# Binder edits against an ArsR family regulator

The target is a DNA-binding transcriptional regulator of the ArsR family.

Target sequence: MNAHTPHEHSTNSEKVFNSMPDSKTIEGVSDALSHLGDPTRLKIFWLLCHCEECVINIASLMEMSSPAISHHLRILKNSNLIESKRIGKEMFYKAADTDIVNFLHKAIEEIAKINCPD

Starting minibinder sequence: MGYTFEDLDFALQQVVAADDIEEARELLREFEEIKRDLEERGIGKEGEEEILFYLLVLGEVFPEFRPPDMSAEEHEAAYREFMRRQ

Structure prediction before any mutation:
Amino acid sequence: MNAHTPHEHSTNSEKVFNSMPDSKTIEGVSDALSHLGDPTRLKIFWLLCHCEECVINIASLMEMSSPAISHHLRILKNSNLIESKRIGKEMFYKAADTDIVNFLHKAIEEIAKINCPD
Amino acid sequence: MGYTFEDLDFALQQVVAADDIEEARELLREFEEIKRDLEERGIGKEGEEEILFYLLVLGEVFPEFRPPDMSAEEHEAAYREFMRRQ
Repeated sequence: MNAHTPHEHSTNSEKVFNSMPDSKTIEGVSDALSHLGDPTRLKIFWLLCHCEECVINIASLMEMSSPAISHHLRILKNSNLIESKRIGKEMFYKAADTDIVNFLHKAIEEIAKINCPD
Repeated sequence: MGYTFEDLDFALQQVVAADDIEEARELLREFEEIKRDLEERGIGKEGEEEILFYLLVLGEVFPEFRPPDMSAEEHEAAYREFMRRQ
């Protein structure tokens, strides 16, 4: 009963490691998560998980300029975390309706509980 | 034509939000029409810095829209300076 790892345990770590997504996939996941590692973008993402808002209102709430907010929104959109739509003469944004966004939103709230329990 | 600065800002928001380069080109032509109208009427000099910042954001999103006489290094430096001021 030989394991390929130096230490023999009752685990299947080598089999688990061999089932890991490829390096390109891992880097993609890492990049997406790193975009949420920015406090400004995290605030914007959290807001958009709870409501749909336009650039002007997001800029006002964040006390930032519209171009700066548009920059952050584009990064989030390129990561498939949010989507945009035109309604009249306003560009609105909301969190994408995907399983990954739902998981990320919940993870953020759980991490917040760990650091700031009720 | 009754364009306002808000129409100009919205046009740039749309360009930044475009899904692909062809949509961005069409929206940018609309921006240029609005900009021309405002300039002809002496409106829009307010907000020149904001417009410049939007164009730098656009050049980061779609490198094809960077000014041809500006190197990528020069563009990135200008973009970073505007972001730092936020």

No experiment stands behind these structures or binding outcomes; all are computed predictions.

## Mutant 1

What follows from changing D to W at position 19, in a binder loop?

Prediction: The edit is predicted to impair binding severely. D19 forms a salt bridge with target K77, which uncharged tryptophan cannot replace. That loss may be responsible, but the mutant cannot be placed reliably on the target.

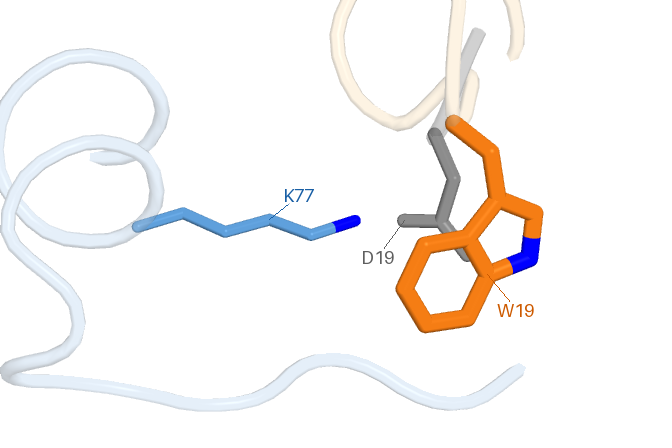
D to W at position 19, with the old side chain gray, the new one orange and target K77 blue. Dashes in these pictures mark polar contacts in a single prediction; only those that persist from model to model count as bonds in the text.

## Mutant 2

What about Q to I at position 14, in helix 1, with Y to F at position 79, in helix 4?

Prediction: The pair is predicted to improve binding, and this mutant becomes the parent sequence for further edits. I14 still lies against target R86 and M91, and F79 against target H71, though the hydrogen bonds to R86 and H71 disappear. Nonpolar contact may suffice here, but neither edit can be credited alone.

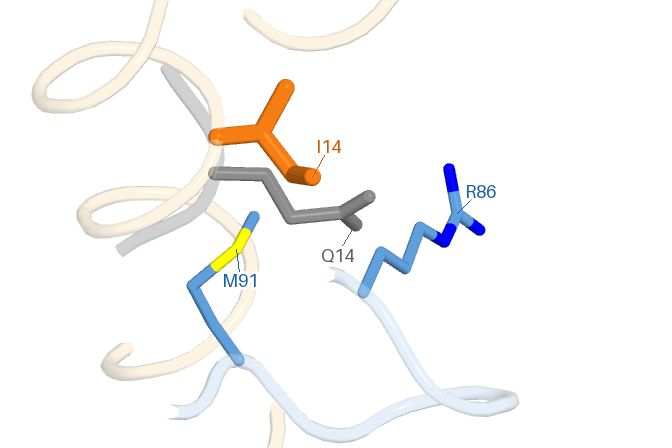
Q to I at position 14, beside target R86 and M91.

## Mutant 3

How does the binder take L to A at position 12, in helix 1, and F to L at position 53, in helix 3?

Prediction: Together they are predicted to be strongly deleterious. Position 12 trades target P67 and S70 for V55, position 53 loses target A68, and the binder shifts. The smaller side chains probably cover the area around target P67 less well.

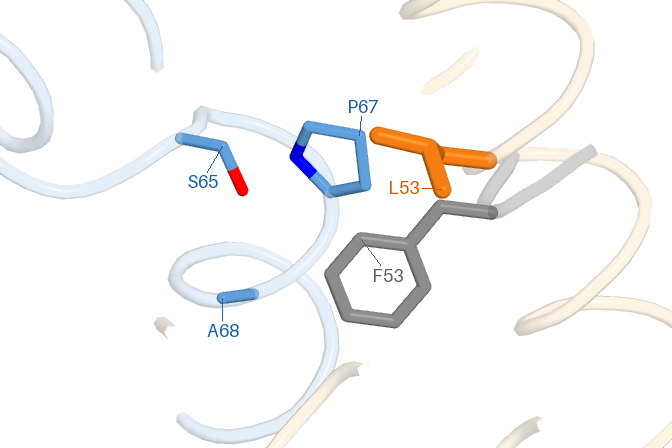
F to L at position 53, near target S65, P67 and A68.

## Mutant 4

What happens with F to W at position 10, in helix 1, and V to W at position 57, in helix 3?

Prediction: These edits are predicted to impair binding greatly. In the parent sequence, F10 meets target R86, K89 and E90, while V57 touches target P67. The mutant yields no dependable bound arrangement, perhaps because one or both indole rings cannot fit.

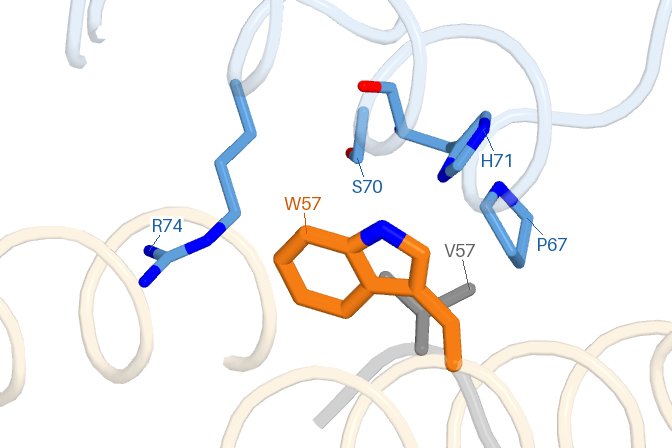
V to W at position 57, with target P67, S70, H71 and R74.

## Mutant 5

Where do F to V at position 53 and F to S at position 79 lead?

Prediction: The combination is predicted to be deleterious. V53 keeps target P67 but loses A68, and S79 gives up the contact with target H71. Binder E60 gains a hydrogen bond to that histidine, apparently too little to offset the missing rings.

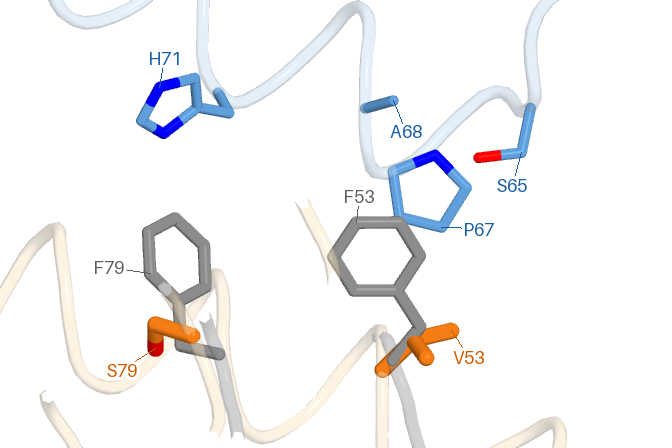
F to V at position 53 and F to S at position 79, with target P67, A68 and H71.

## Mutant 6

What does F to M at position 10 do?

Prediction: It is predicted to be beneficial, and joins the parent sequence. Of target R86, K89 and E90, M10 touches only K89, while binder E30 gains a salt bridge with target R86. Flexible methionine may let neighbouring residues settle more favorably.

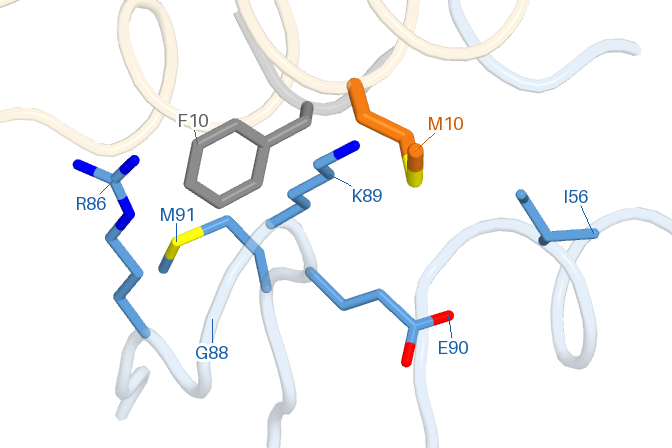
F to M at position 10, near target R86, K89 and E90.

## Mutant 7

Does Q to E at position 13, in helix 1, matter?

Prediction: This edit is predicted to impair binding sharply. E13 keeps target V55 and adds M91, but the salt bridges from binder D7 and E30 to target K89 and R86 vanish. Placing a charge against nonpolar side chains is plausibly costly.

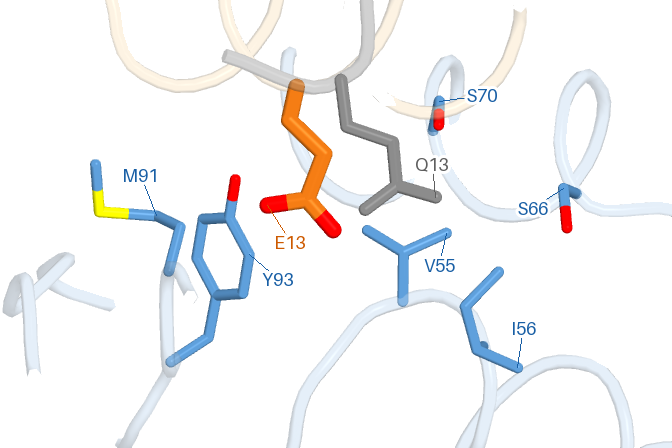
Q to E at position 13, beside target V55 and M91.

## Mutant 8

What should we expect from M to Y at position 10 with V to F at position 57?

Prediction: The mutant is predicted to be highly deleterious to binding. Y10 keeps target K89, adds I56 and hydrogen-bonds to E90. F57 leaves target P67 to lie against S70, H71 and R74, while binder Y54 loses target S66 and S70. As in mutant 4, bulk at position 57 may disturb helix 3, though neither mutant isolates it.

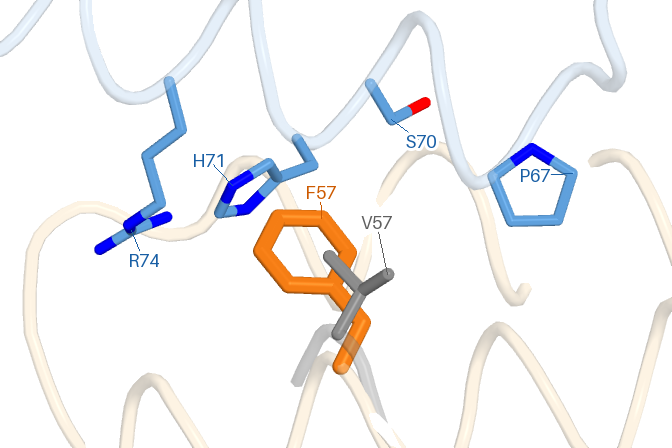
V to F at position 57, with target P67, S70, H71 and R74.

## Mutant 9

How does F to D at position 62, in a binder loop, fare?

Prediction: It is predicted to impair binding severely. F62 only grazes target R74, and D62 makes no lasting contact, so direct contacts explain little. Binder Y54 loses hydrogen bonds to target S66 and S70, suggesting that the phenylalanine supports the binder's own shape.

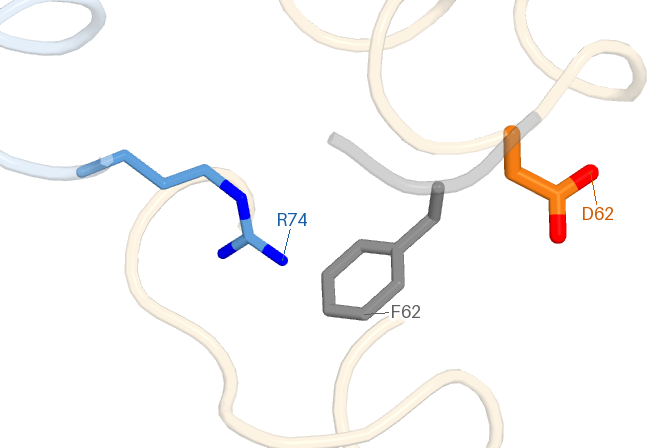
F to D at position 62, near target R74.

## Mutant 10

And A to E at position 17, ending helix 1, with F to L at position 62?

Prediction: This pair is predicted to be deleterious. A17 touches target M91 and makes a backbone hydrogen bond to K77. E17 forms a salt bridge with target K77 and hydrogen bonds to S84 and Y93, while L62 loses its slight contact with target R74. The binder shifts, however, and its D7 and M10 release target K89, possibly outweighing those gains.

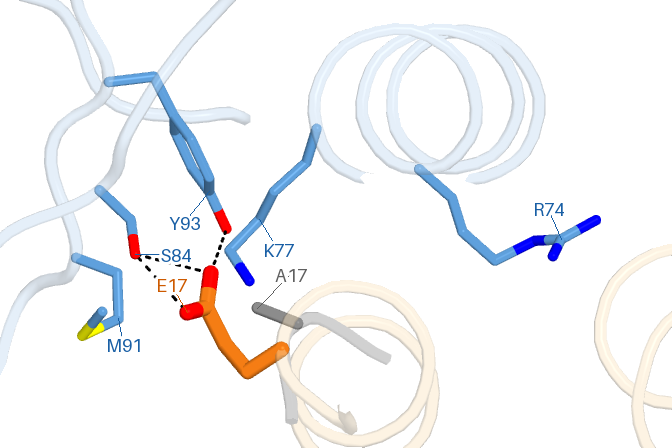
A to E at position 17, among target K77, S84, M91 and Y93.

## Mutant 11

What comes of E to L at position 50, in helix 3?

Prediction: The edit is predicted to be neutral and is not kept. Both side chains rest against target P67, so this contact seems not to need a charge.

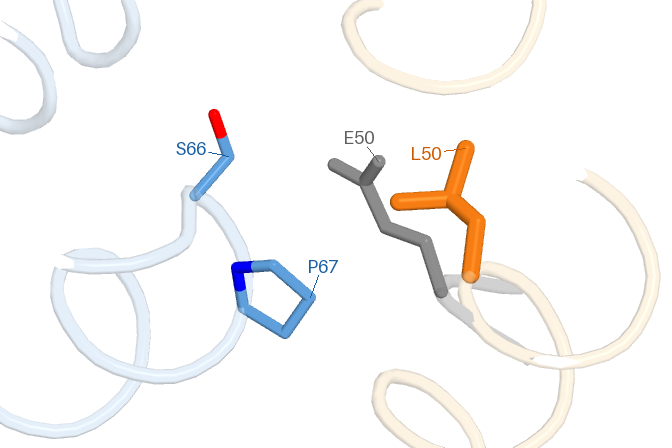
E to L at position 50, beside target S66 and P67.

## Mutant 12

What if E to Y at position 30, in helix 2, accompanies V to Q at position 61, in helix 3?

Prediction: The two are predicted to impair binding. Y30 forfeits the salt bridge with target R86, whereas Q61 touches target R74 as valine does. Binder Y54 also loses hydrogen bonds to target S66 and S70. Either edit could be responsible.

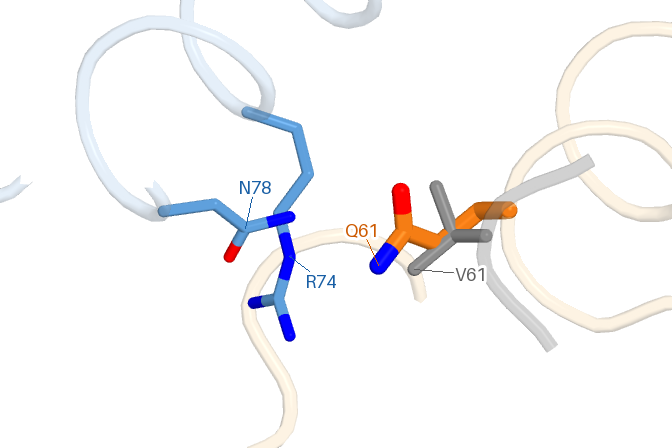
V to Q at position 61, near target R74 and N78.

## Mutant 13

How do M to Y at position 10 and I to Q at position 14 combine?

Prediction: They are predicted to improve binding, and both enter the parent sequence. Y10 reaches target E90 as well as K89. Q14, the starting residue, keeps contact with target R86 and M91 and adds hydrogen bonds to R86 and the K89 backbone. Either edit may contribute. Since tyrosine is accommodated here, F57 becomes the likelier cause of the setback in mutant 8.

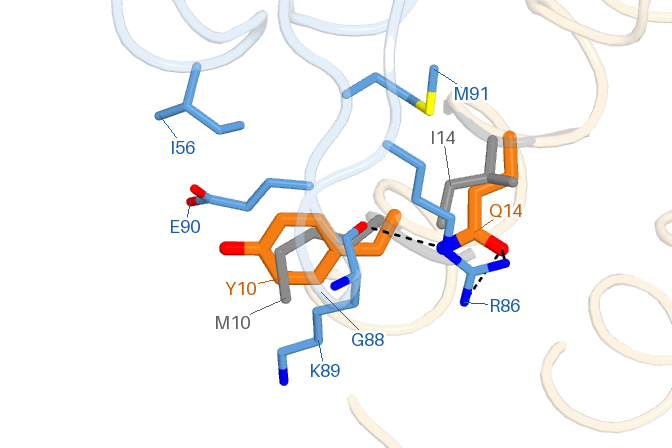
M to Y at position 10 and I to Q at position 14, with target R86, K89, E90 and M91.

## Mutant 14

What is the effect of D to Q at position 9, in helix 1?

Prediction: The change is predicted to be deleterious. D9 hydrogen-bonds to target S66, while Q9 finds no stable partner. The short carboxylate probably suits that hydroxyl better than a longer amide.

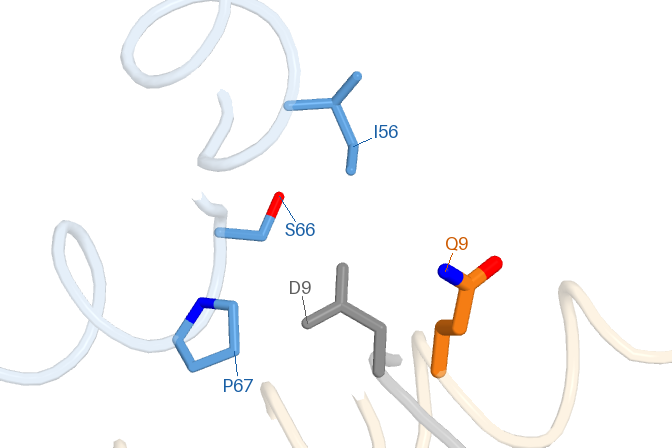
D to Q at position 9, near target I56, S66 and P67.

## Mutant 15

What does F to L at position 53 do alone?

Prediction: It is predicted to be neutral, so the parent sequence stands. L53 loses target P67 and A68, but binder F82 picks up both, perhaps compensating. This points toward position 12 as the trouble in mutant 3, although the parent sequence differs.

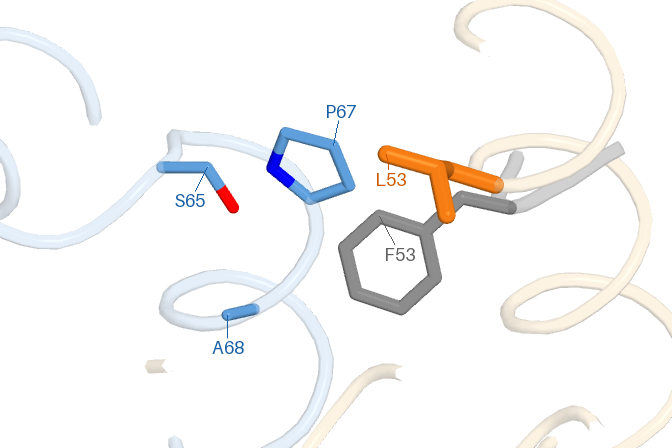
F to L at position 53, with target S65, P67 and A68.

## Mutant 16

What about Q to L at position 14 with Y to M at position 54, in helix 3?

Prediction: Binding is predicted to stay much the same, and neither edit is kept. L14 loses glutamine's hydrogen bonds but retains target R86 and M91, and M54 replaces tyrosine against target P67. Those bonds therefore appear dispensable.

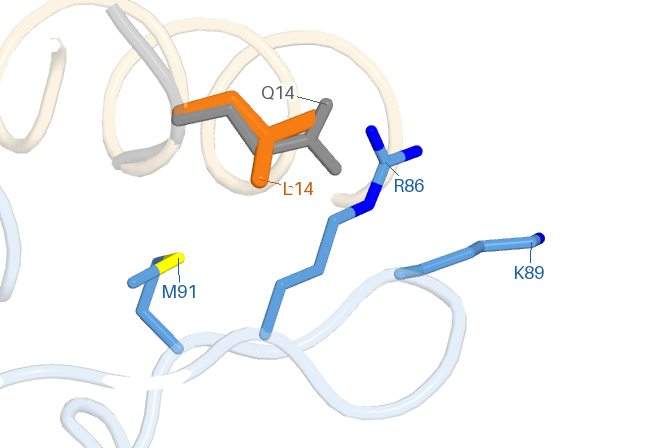
Q to L at position 14, beside target R86, K89 and M91.

## Mutant 17

How does Y to H at position 10 compare?

Prediction: Histidine is predicted to be neutral, and tyrosine stays. The smaller ring loses target E90 but keeps K89, which may be the more important contact.

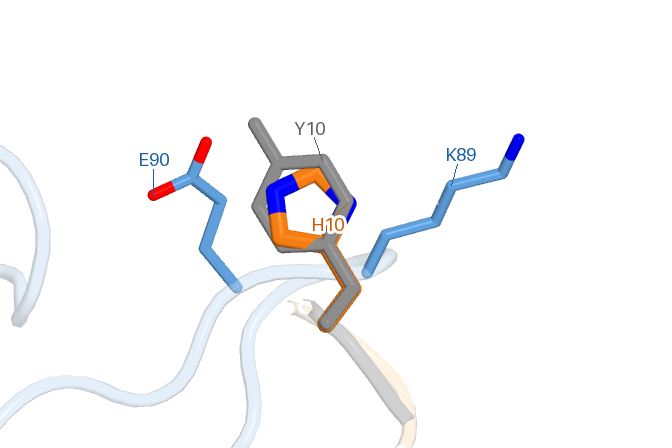
Y to H at position 10, near target K89 and E90.

## Mutant 18

What results from V to T at position 16, in helix 1?

Prediction: The edit is predicted to leave binding about unchanged and is not carried forward. T16 loses valine's packing against target S70 and R74 but preserves the backbone hydrogen bond to R74, which may be enough.

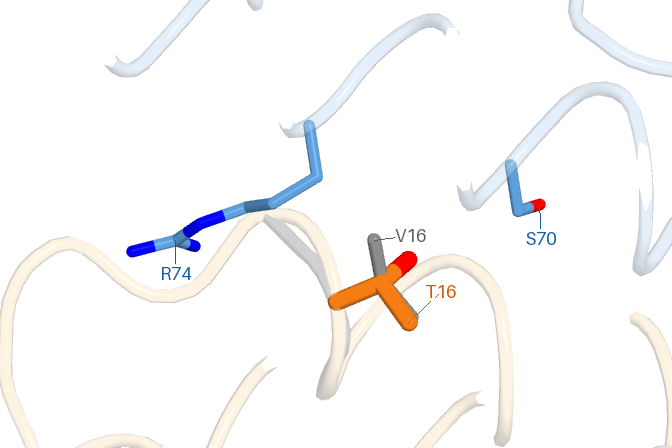
V to T at position 16, beside target S70 and R74.

## What the target wants

The best design is mutant 13: MGYTFEDLDYALQQVVAADDIEEARELLREFEEIKRDLEERGIGKEGEEEILFYLLVLGEVFPEFRPPDMSAEEHEAAFREFMRRQ

It is predicted to bind far better than the start, with a confidently modelled interface. Its net edits are F to Y at position 10 and Y to F at position 79.

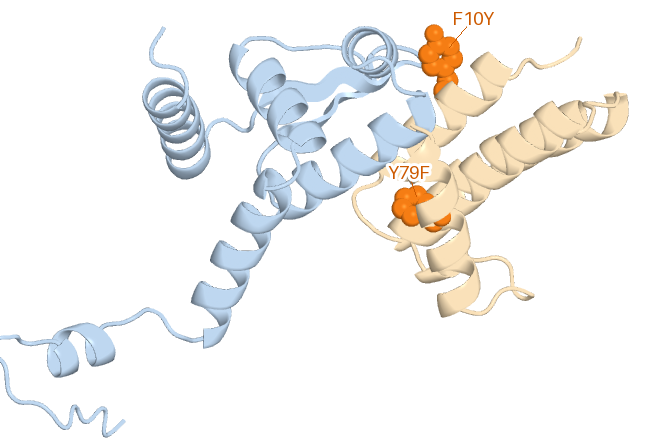
The final complex, with the target pale blue, the binder pale orange and side chains that differ from the start as orange spheres.

Along binder helix 1 and the following loop, the predictions favor aspartates at positions 9 and 19, facing target S66 and K77, and uncharged glutamine at 13, against target V55 and M91. Position 10 accepts tyrosine or histidine beside target K89, and position 14 appears to accept glutamine or an aliphatic side chain against target R86 and M91.

Around target P67 and H71, they favor nonpolar cover from binder L12, V57 and F79, though this evidence comes from paired edits. Leucine is tolerated at binder positions 50 and 53.

They argue against tryptophan at binder position 19, a negative charge at 13 or 62, and probably a large ring at 57 or a very small side chain at 12.